The target was the putative pre-16S rRNA nuclease from Pseudomonadota.

Target sequence: MKLVMPETFLAFDFGTKYIGIAVGQAITQTATPLITLKARQGIPQWDQVQKIITEWEPHGLVVGLALQPDGSDSATSLKARQFGDSLRKRFKLPVHFVEERLTSVAASHILKQQHHYSKDTDSDAMAAAIILESFLNRTKEFSLHATPQSTV

Starting minibinder sequence: SMLKEILYAIYMWAKWIVKYAKQYFKLKKEGASEQYLEAYKEAIKANAEGAIEQMEEFEEEKKKEEEEGEEEEE

Predicted starting complex, target first:
Amino acid sequence: MKLVMPETFLAFDFGTKYIGIAVGQAITQTATPLITLKARQGIPQWDQVQKIITEWEPHGLVVGLALQPDGSDSATSLKARQFGDSLRKRFKLPVHFVEERLTSVAASHILKQQHHYSKDTDSDAMAAAIILESFLNRTKEFSLHATPQSTV
Amino acid sequence: SMLKEILYAIYMWAKWIVKYAKQYFKLKKEGASEQYLEAYKEAIKANAEGAIEQMEEFEEEKKKEEEEGEEEEE
């Protein structure tokens, strides 16, 4: 039997003023809200991000993309791609993007990032947890060890 | 050895339980919502179950290897 280690991921709910962060594990399919960081035009204090990465030792990073309904980039999603590239370069970890137009959660995240929603900044970290759940569910479905299922 | 490997895996499950518990109490002190705190309890439970499940799978695989080894020698 191969021993299975709990691989961990950090997910980011990117915004220009706030970035929500969640942590989760692939094998348990769990995601938990961790913290919300302040950002200036989508740029966080990178030493705070480094501290989180050092503490949680993720195997990979996940960034949400708030795409428009037609699947094209928004102004925010373009900056989220730049943020993801910065994560990859700074921390030398794999970065995965999760497109949010496929869930009703994407519209809610956009409203929260624009401060039109509640003052509850804890919701940004919870949104990151939802992004991470979506990512973990997709990777489970495409596992290299899965045998193709026969369907009619 | 396989025993050392399984004990290391169990240690990793326990390490994550402790990390989640520390964050749980930090968030509780900071007034985090019950929804936040429940997510952490669920993660702790999942890791405990994962550790137990892995111990059981190790015992089953060890038993199969002993049975297969005996058949191959004969």
């Amino acid at each position: 039997m191969k021993l299975v280690m709990p691989e961990t991921f950090l997910a980011f709910d990117f915004g220009t003023k706030y970035i929500g962060i969640a942590v989760g594990q692939a094998i348990t399919q769990t995601a938990t809200p961790l913290i919300t960081l302040k950002a200036r035009q989508g740029i966080p204090q990178w030493d705070q991000v480094q501290k989180i990465i050092t503490e949680w030792e993720p195997h990979g990073l996940v960034v949400g993309l708030a795409l428009q309904p037609d699947g094209s980039d928004s102004a925010t999603s373009l900056k989220a791609r730049q943020f993801g590239d910065s994560l990859r370069k700074r921390f030398k970890l794999p970065v995965h993007f999760v497109e949010e137009r496929l869930t009703s959660v994407a519209a809610s995240h956009i409203l929260k990032q624009q401060h039109h929603y509640s003052k509850d900044t804890d919701s940004d970290a919870m949104a990151a947890a939802i992004i991470l759940e979506s990512f973990l569910n997709r990777t489970k479905e495409f596992s290299l060890h899965a045998t193709p299922q026969s369907t009619v | 050895s396989m025993l050392k490997e399984i004990l290391y895996a169990i240690y990793m499950w326990a390490k994550w339980i402790v990390k989640y518990a520390k964050q749980y109490f930090k968030l509780k002190k900071e007034g985090a919502s019950e929804q936040y705190l429940e997510a952490y309890k669920e993660a702790i439970k999942a890791n405990a179950e994962g550790a137990i499940e892995q111990m059981e799978e190790f015992e089953e695989e060890k038993k199969k290897e002993e049975e297969e080894g005996e058949e191959e020698e004969e």

All structures were generated by computer, and the effects on binding were predicted from them rather than measured.

The first trial made two mutations in the binder, A9L and Q54G. In the starting design, Ala9 on the first helix rested against the target's Met5, while Gln54 on the second helix formed a hydrogen bond to the target backbone at Val4. The double mutant was predicted to bind more weakly. Leu9 reached the target's Leu3 as well as Met5, but Gly54 lost the hydrogen bond and only grazed Leu3. That loss, along with glycine's tendency to loosen a helix, may have outweighed the added packing, although the two effects were not separated. The starting design remained the parent sequence, the best design so far and the basis for the next trial.

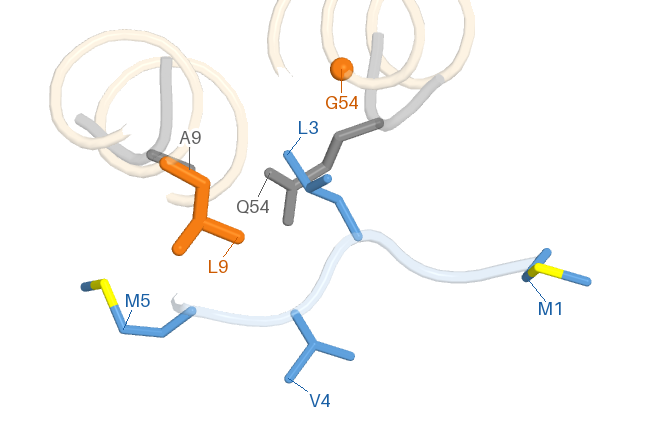
A9L and Q54G beside target Met1, Leu3, Val4 and Met5, with old side chains in gray, new ones in orange and target residues in blue. Each close-up shows one of several predicted models, with close polar atoms joined by dashes; some don't hold up in repeat predictions, and the text doesn't count them.

The second trial paired W16L with Q35E. The binder's Trp16 lay against target Pro6, Thr8 and Trp56, and its Gln35 met target Met126. Predicted affinity was much higher, and this variant became the parent sequence. Leu16 kept the tryptophan's partners, whereas Glu35 made only slight contact with Met126. Nearby, the binder's Trp13 gained a hydrogen bond to the backbone of target Val4 and contact with Met5, though some other first-helix contacts disappeared. The smaller leucine may have let the helix settle more comfortably, but neither mutation was tested alone.

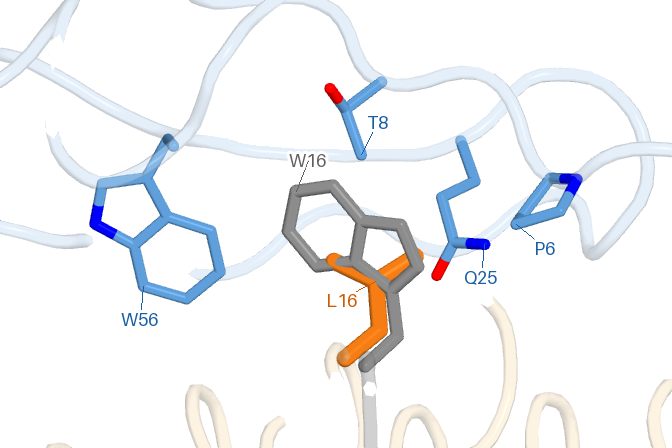
W16L with target Pro6, Thr8, Gln25 and Trp56.

The third trial introduced Q54K. In the new parent sequence, Gln54 formed hydrogen bonds to the target backbone at Lys2 and Val4 and also leaned on Val4. The mutation was predicted to weaken binding greatly. Lys54 still touched Val4 but made neither hydrogen bond. A glutamine amide can both donate and accept hydrogen bonds, which probably suited this stretch of backbone better than a lysine amine that can only donate.

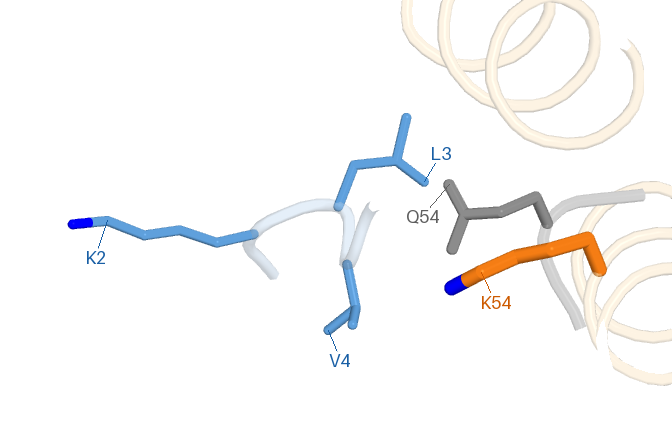
Q54K near Lys2, Leu3 and Val4 of the target.

In the fourth trial, G50I replaced a second-helix glycine that had no consistent contact with the target. The calculation favored the mutation, and it joined W16L and Q35E in the parent sequence. Ile50 packed against target Val4, and the binder's Leu16 and Tyr20 picked up contacts with target Gln25 and Val23, respectively. Covering a nonpolar valine with a nonpolar side chain plausibly paid for the losses elsewhere, which included the hydrogen bond from binder Asn47 to target Gln25. Replacing glycine may also have steadied the helix.

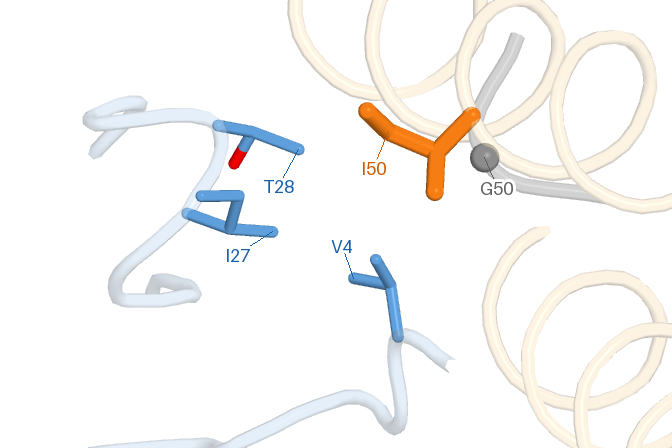
G50I alongside target Val4, Ile27 and Thr28.

The fifth trial tested M12Q on the first helix, where the methionine lay across target Met5 and Pro6. Predicted affinity was lower, so Met12 stayed. Gln12 touched the same residues, although several contacts shifted elsewhere. Glutamine is close to methionine in size, and the likely difficulty was placing a polar amide against nonpolar side chains that could not replace its hydrogen bonds to water.

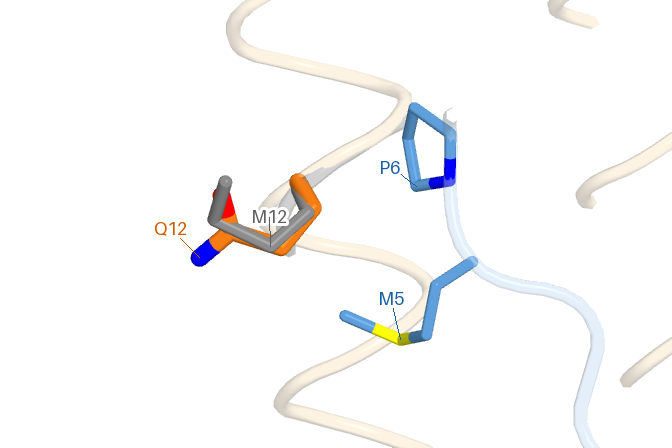
M12Q next to the target's Met5 and Pro6.

The sixth trial, Q54Y, returned to the glutamine that bonded to the target backbone at Lys2 and Val4. This variant was predicted to bind far more weakly. Tyr54 retained a hydrogen bond to Val4 and reached target Leu3, but the bond to Lys2 was gone, as was the contact between binder Ile50 and target Val4. The bulky ring apparently could not reproduce the amide's fit along the backbone.

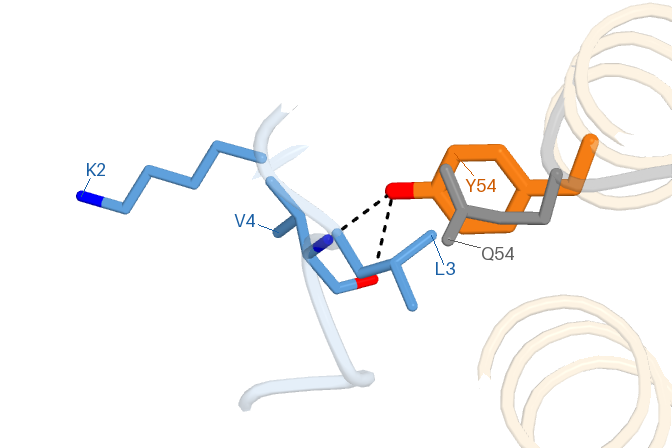
Q54Y with target Lys2, Leu3 and Val4.

The seventh trial made W13Y. From the first helix, Trp13 hydrogen-bonded to the backbone of target Val4 and contacted Met5, Pro6, Gln25, Ile27 and Thr28. The mutation was strongly disfavored by the calculation. Tyr13 preserved the hydrogen bond and sat against Val4 and Pro6, but no longer reached Met5, Gln25, Ile27 or Thr28. The larger indole of tryptophan seemed necessary to span the target's N-terminal loop and the neighboring surface.

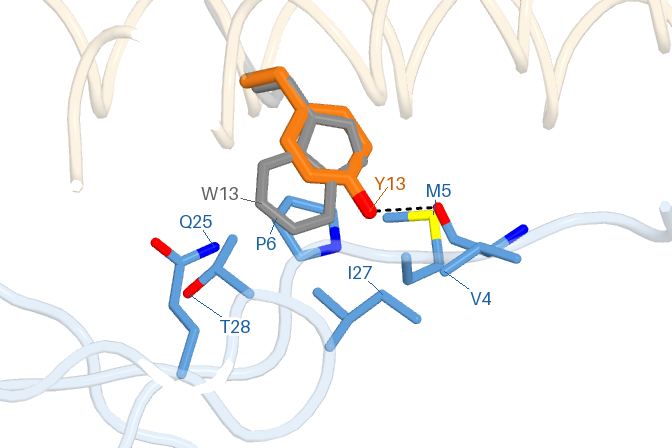
W13Y among target Val4, Met5, Pro6, Gln25, Ile27 and Thr28.

In the eighth trial, E42L changed a second-helix glutamate that only brushed target Thr30. Predicted affinity was essentially unchanged, and the parent sequence was retained. Leu42 found no lasting partner on the target. A hydrophobic side chain generally helps when it can be buried, and this position probably offered little chance of that.

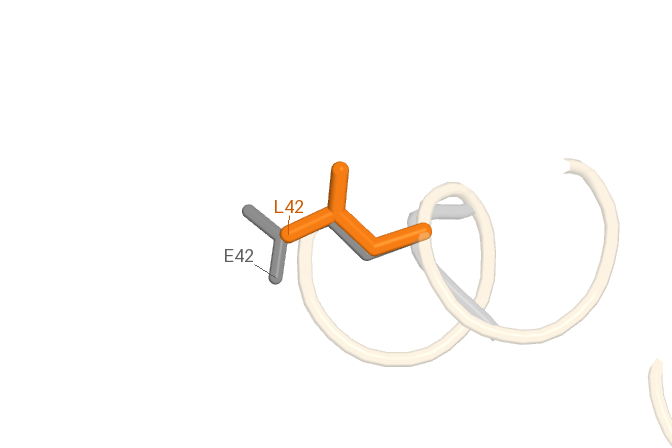
E42L on the binder, with no target residue close enough to be drawn.

The ninth trial combined L16F and E30Y, both on the first helix. Leu16 fitted against target Pro6, Gln25 and Trp56, while Glu30 had no regular contact with the target. Together the mutations were predicted to diminish binding severely. The variant could not be placed reliably on the target, so its contacts could not be interpreted. A rigid aromatic ring may have crowded position 16, consistent with the earlier gain when tryptophan was replaced there, but a contribution from E30Y could not be excluded.

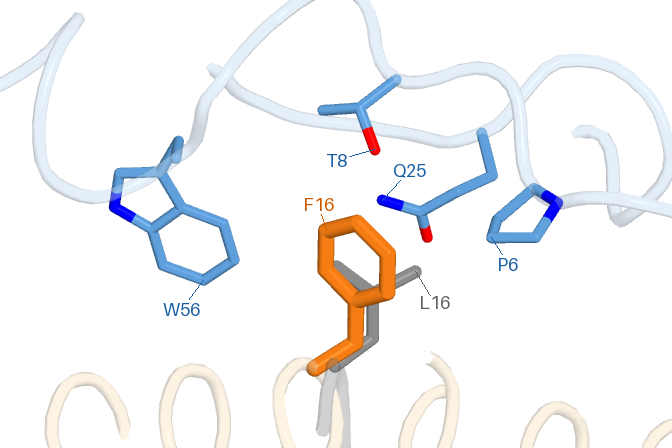
L16F laid onto the earlier design's pose, with target Pro6, Thr8, Gln25 and Trp56.

The tenth trial brought together A9I and Y40Q. Ala9 now lay at the fringe of target Leu3, Val4 and Met5. Tyr40, on the second helix, covered the target's strand residues Thr32 and Pro33 and hydrogen-bonded to the Pro33 backbone. The pair was predicted to weaken binding and was dropped. Ile9 packed against Met5, while Gln40 kept the hydrogen bond but lacked the ring's packing. Losing that aromatic surface was one plausible cause, and crowding by isoleucine another.

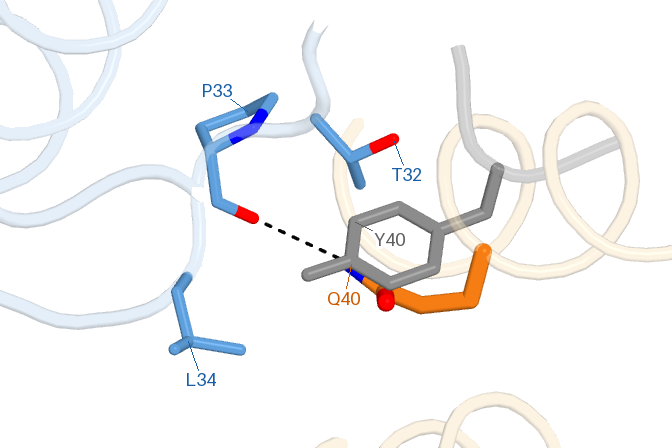
Y40Q beside target Thr32, Pro33 and Leu34.

The eleventh trial placed G31T in the loop between the binder's helices, where the glycine had no steady partner on the target. The calculation disfavored it. Thr31 also stayed clear of the target, yet binder Trp13 lost contact with target Thr28, and binder Ile50 with target Val4. No local contact explained this result. Glycine may have allowed a turn that the branched threonine resisted, altering how the helices sat.

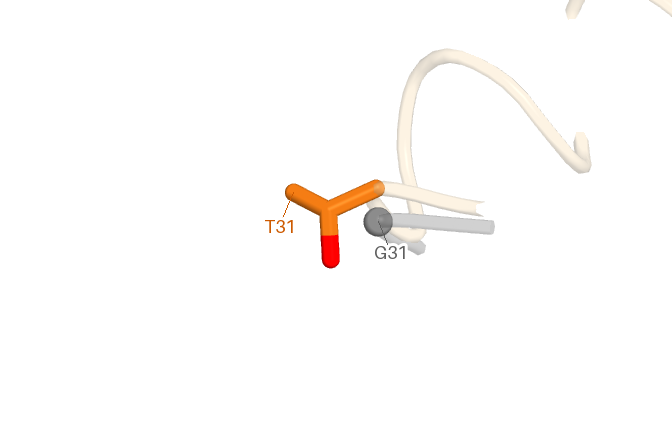
G31T on the binder, with no target residue near enough to appear.

The twelfth trial joined K15M to A43L. Lys15 on the first helix formed a salt bridge with target Glu57, and Ala43 on the second lightly touched target Thr30 and Thr32. Predicted affinity was far lower. Leu43 packed against both threonines, but Met15 made no sustained target contact, and binder Tyr20 lost its contact with target Thr32. The missing charge pair, the extra bulk at position 43, or both could have been responsible.

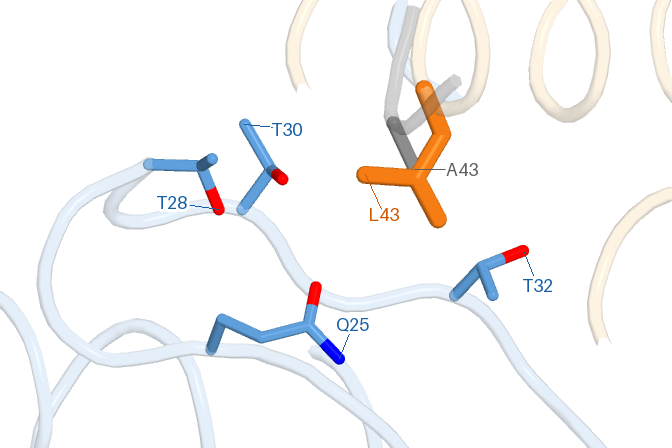
A43L near target Gln25, Thr28, Thr30 and Thr32.

The thirteenth trial tested I6L together with W13Y. Ile6 barely reached target Leu3, whereas Trp13 stretched from target Val4, Met5 and Pro6 across to Gln25, Ile27 and Thr28. The variant was predicted to bind more weakly than the parent sequence. Leu6 made fuller contact with Leu3, but Tyr13 was again confined to Val4 and Pro6. The penalty was smaller than for W13Y alone, suggesting that Leu6 offset part of the loss.

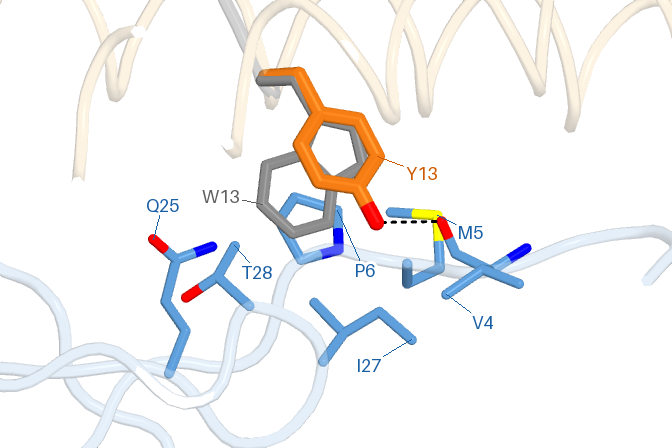
W13Y shown with the target's Val4, Met5, Pro6, Gln25, Ile27 and Thr28.

In the fourteenth trial, Q54R replaced the amide that engaged the target backbone at Lys2 and Val4. Arginine was predicted to diminish binding sharply. Like lysine, it touched Val4 without forming either hydrogen bond, and binder Ile50 also lost its hold on that valine. Since neutral tyrosine had fared poorly too, the loss of glutamine's hydrogen-bonding geometry was a likelier common cause than positive charge.

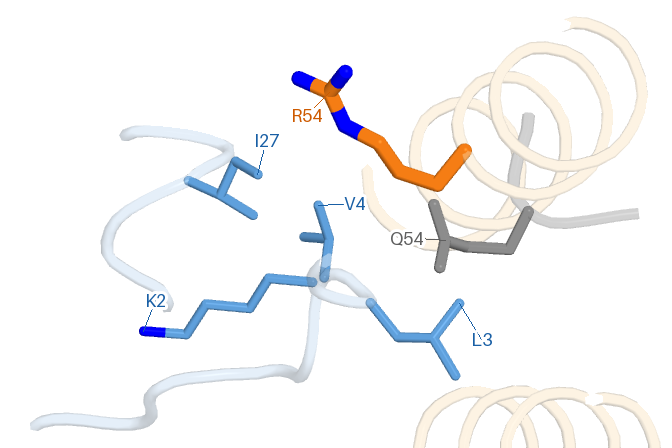
Q54R with target Lys2, Leu3, Val4 and Ile27.

The fifteenth trial made E5A near the start of the first helix, where Glu5 rested on target Leu3. Predicted affinity was lower. Ala5 still contacted Leu3 and no other contacts changed, so they offered no clear explanation.

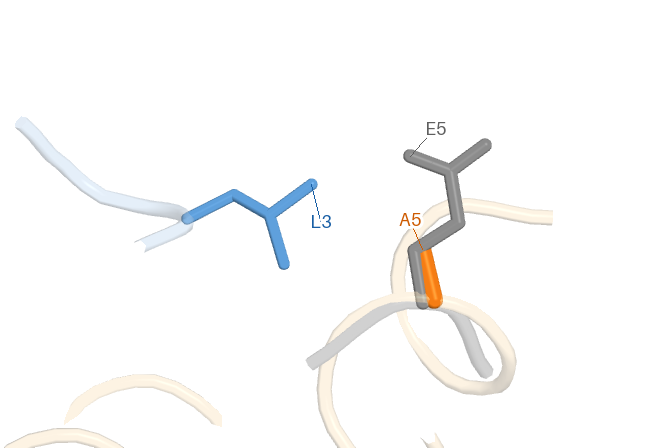
E5A beside the target's Leu3.

The sixteenth trial introduced Y36R on the second helix. Tyr36 nestled against target Pro33, Asp122 and Met126 and hydrogen-bonded to the Asp122 backbone. The variant was predicted to bind about as tightly as the parent sequence and was not adopted. Arg36 instead formed a salt bridge with Asp122 and a hydrogen bond to the backbone of target Leu34. These polar interactions appeared to compensate for the lost aromatic packing.

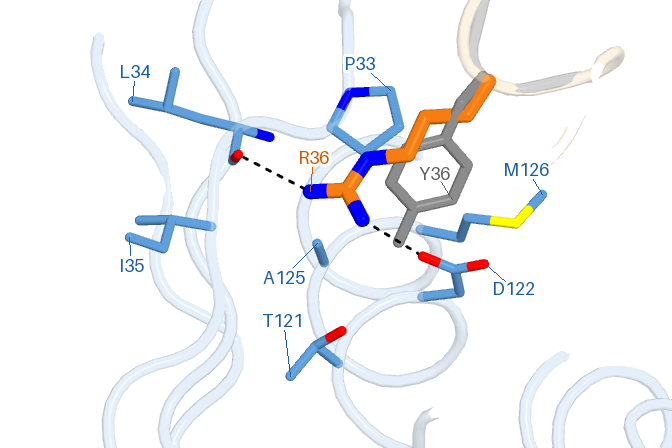
Y36R amid target residues including Pro33, Leu34, Asp122 and Met126.

The seventeenth trial, W13G, removed the side chain that lay against target Met5, Pro6, Gln25, Ile27 and Thr28 and bonded to the Val4 backbone. The calculation heavily disfavored it. Gly13 retained only a glancing contact with Pro6, and the salt bridge from binder Lys15 to target Glu57 also vanished. Taken with the tyrosine variants, this suggested that Trp13 anchored the surrounding interface.

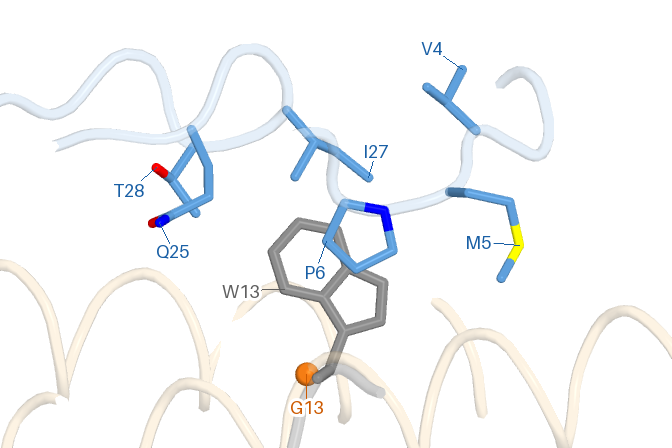
W13G with target Val4, Met5, Pro6, Gln25, Ile27 and Thr28.

The eighteenth trial tested E5L, again changing the glutamate that lay on target Leu3. Leucine was predicted to weaken binding. It maintained the Leu3 contact, as alanine had, leaving the result unexplained by packing. Because both a small and a larger nonpolar residue were disfavored, the glutamate's charge or polarity may have mattered.

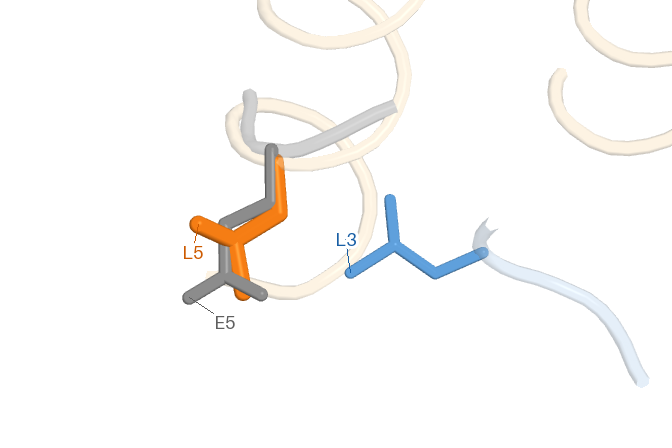
E5L next to target Leu3.

In the nineteenth trial, A39L enlarged a second-helix alanine that skimmed target Thr32 and Pro33. The calculation showed no clear preference, and Ala39 was kept. Leu39 packed against target Pro33 and Met126, but the binder's Tyr40 and Tyr36, respectively, lost their packing on those same residues. The leucine seemed to take over surface that its neighbors had already covered.

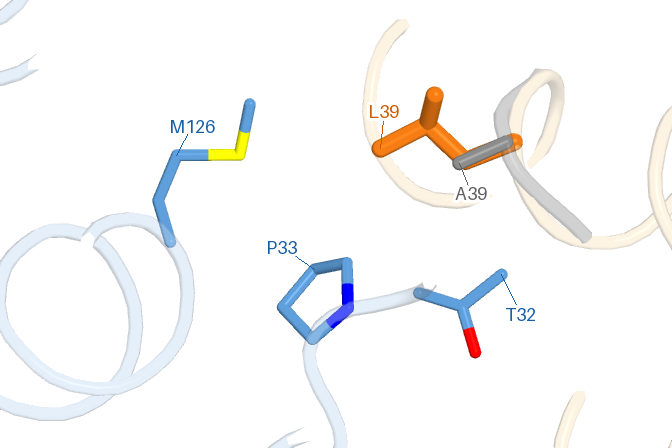
A39L near target Thr32, Pro33 and Met126.

The best design overall was the parent sequence established in the fourth trial, carrying W16L, Q35E and G50I. It was predicted to bind far more tightly than the starting design, and its interface was modelled with confidence.

Final sequence: SMLKEILYAIYMWAKLIVKYAKQYFKLKKEGASEEYLEAYKEAIKANAEIAIEQMEEFEEEKKKEEEEGEEEEE

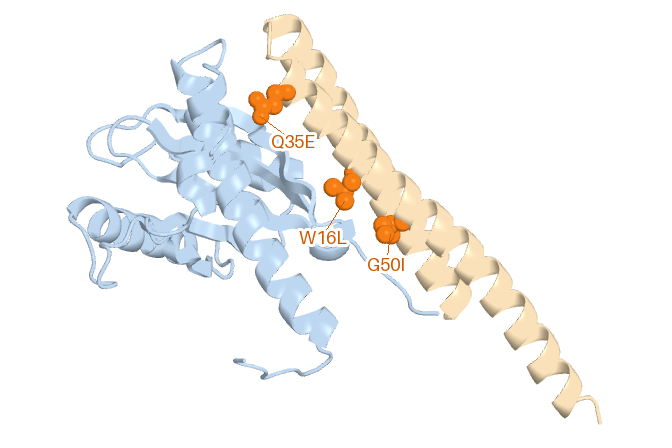
The whole final complex, with the target in pale blue, the binder in pale orange and the side chains that differ from the start as orange spheres.

The predictions favored a binder that held the target's N-terminal loop through both packing and backbone hydrogen bonds. The clearest preferences were for Trp13, whose broad ring bridged that loop and the surface around target Ile27, and for Gln54, whose amide engaged target Lys2 and Val4. Nonpolar side chains were favored at binder positions 12 and 50, against target Met5, Pro6 and Val4. Evidence from paired mutations pointed, less certainly, to a compact leucine at binder position 16, a positive charge at 15 opposite target Glu57, and an aromatic ring at 40 over target Thr32 and Pro33.

The calculations disfavored shrinking the binder's Trp13, replacing its Gln54, making position 12 polar or position 5 nonpolar, and exchanging the loop glycine for threonine. Arginine at 36 and leucine at 39 or 42 were tolerated without predicted gain. Added hydrophobic bulk was most clearly favored at position 50, where it reached nonpolar target surface while leaving Trp13 and Gln54 engaged.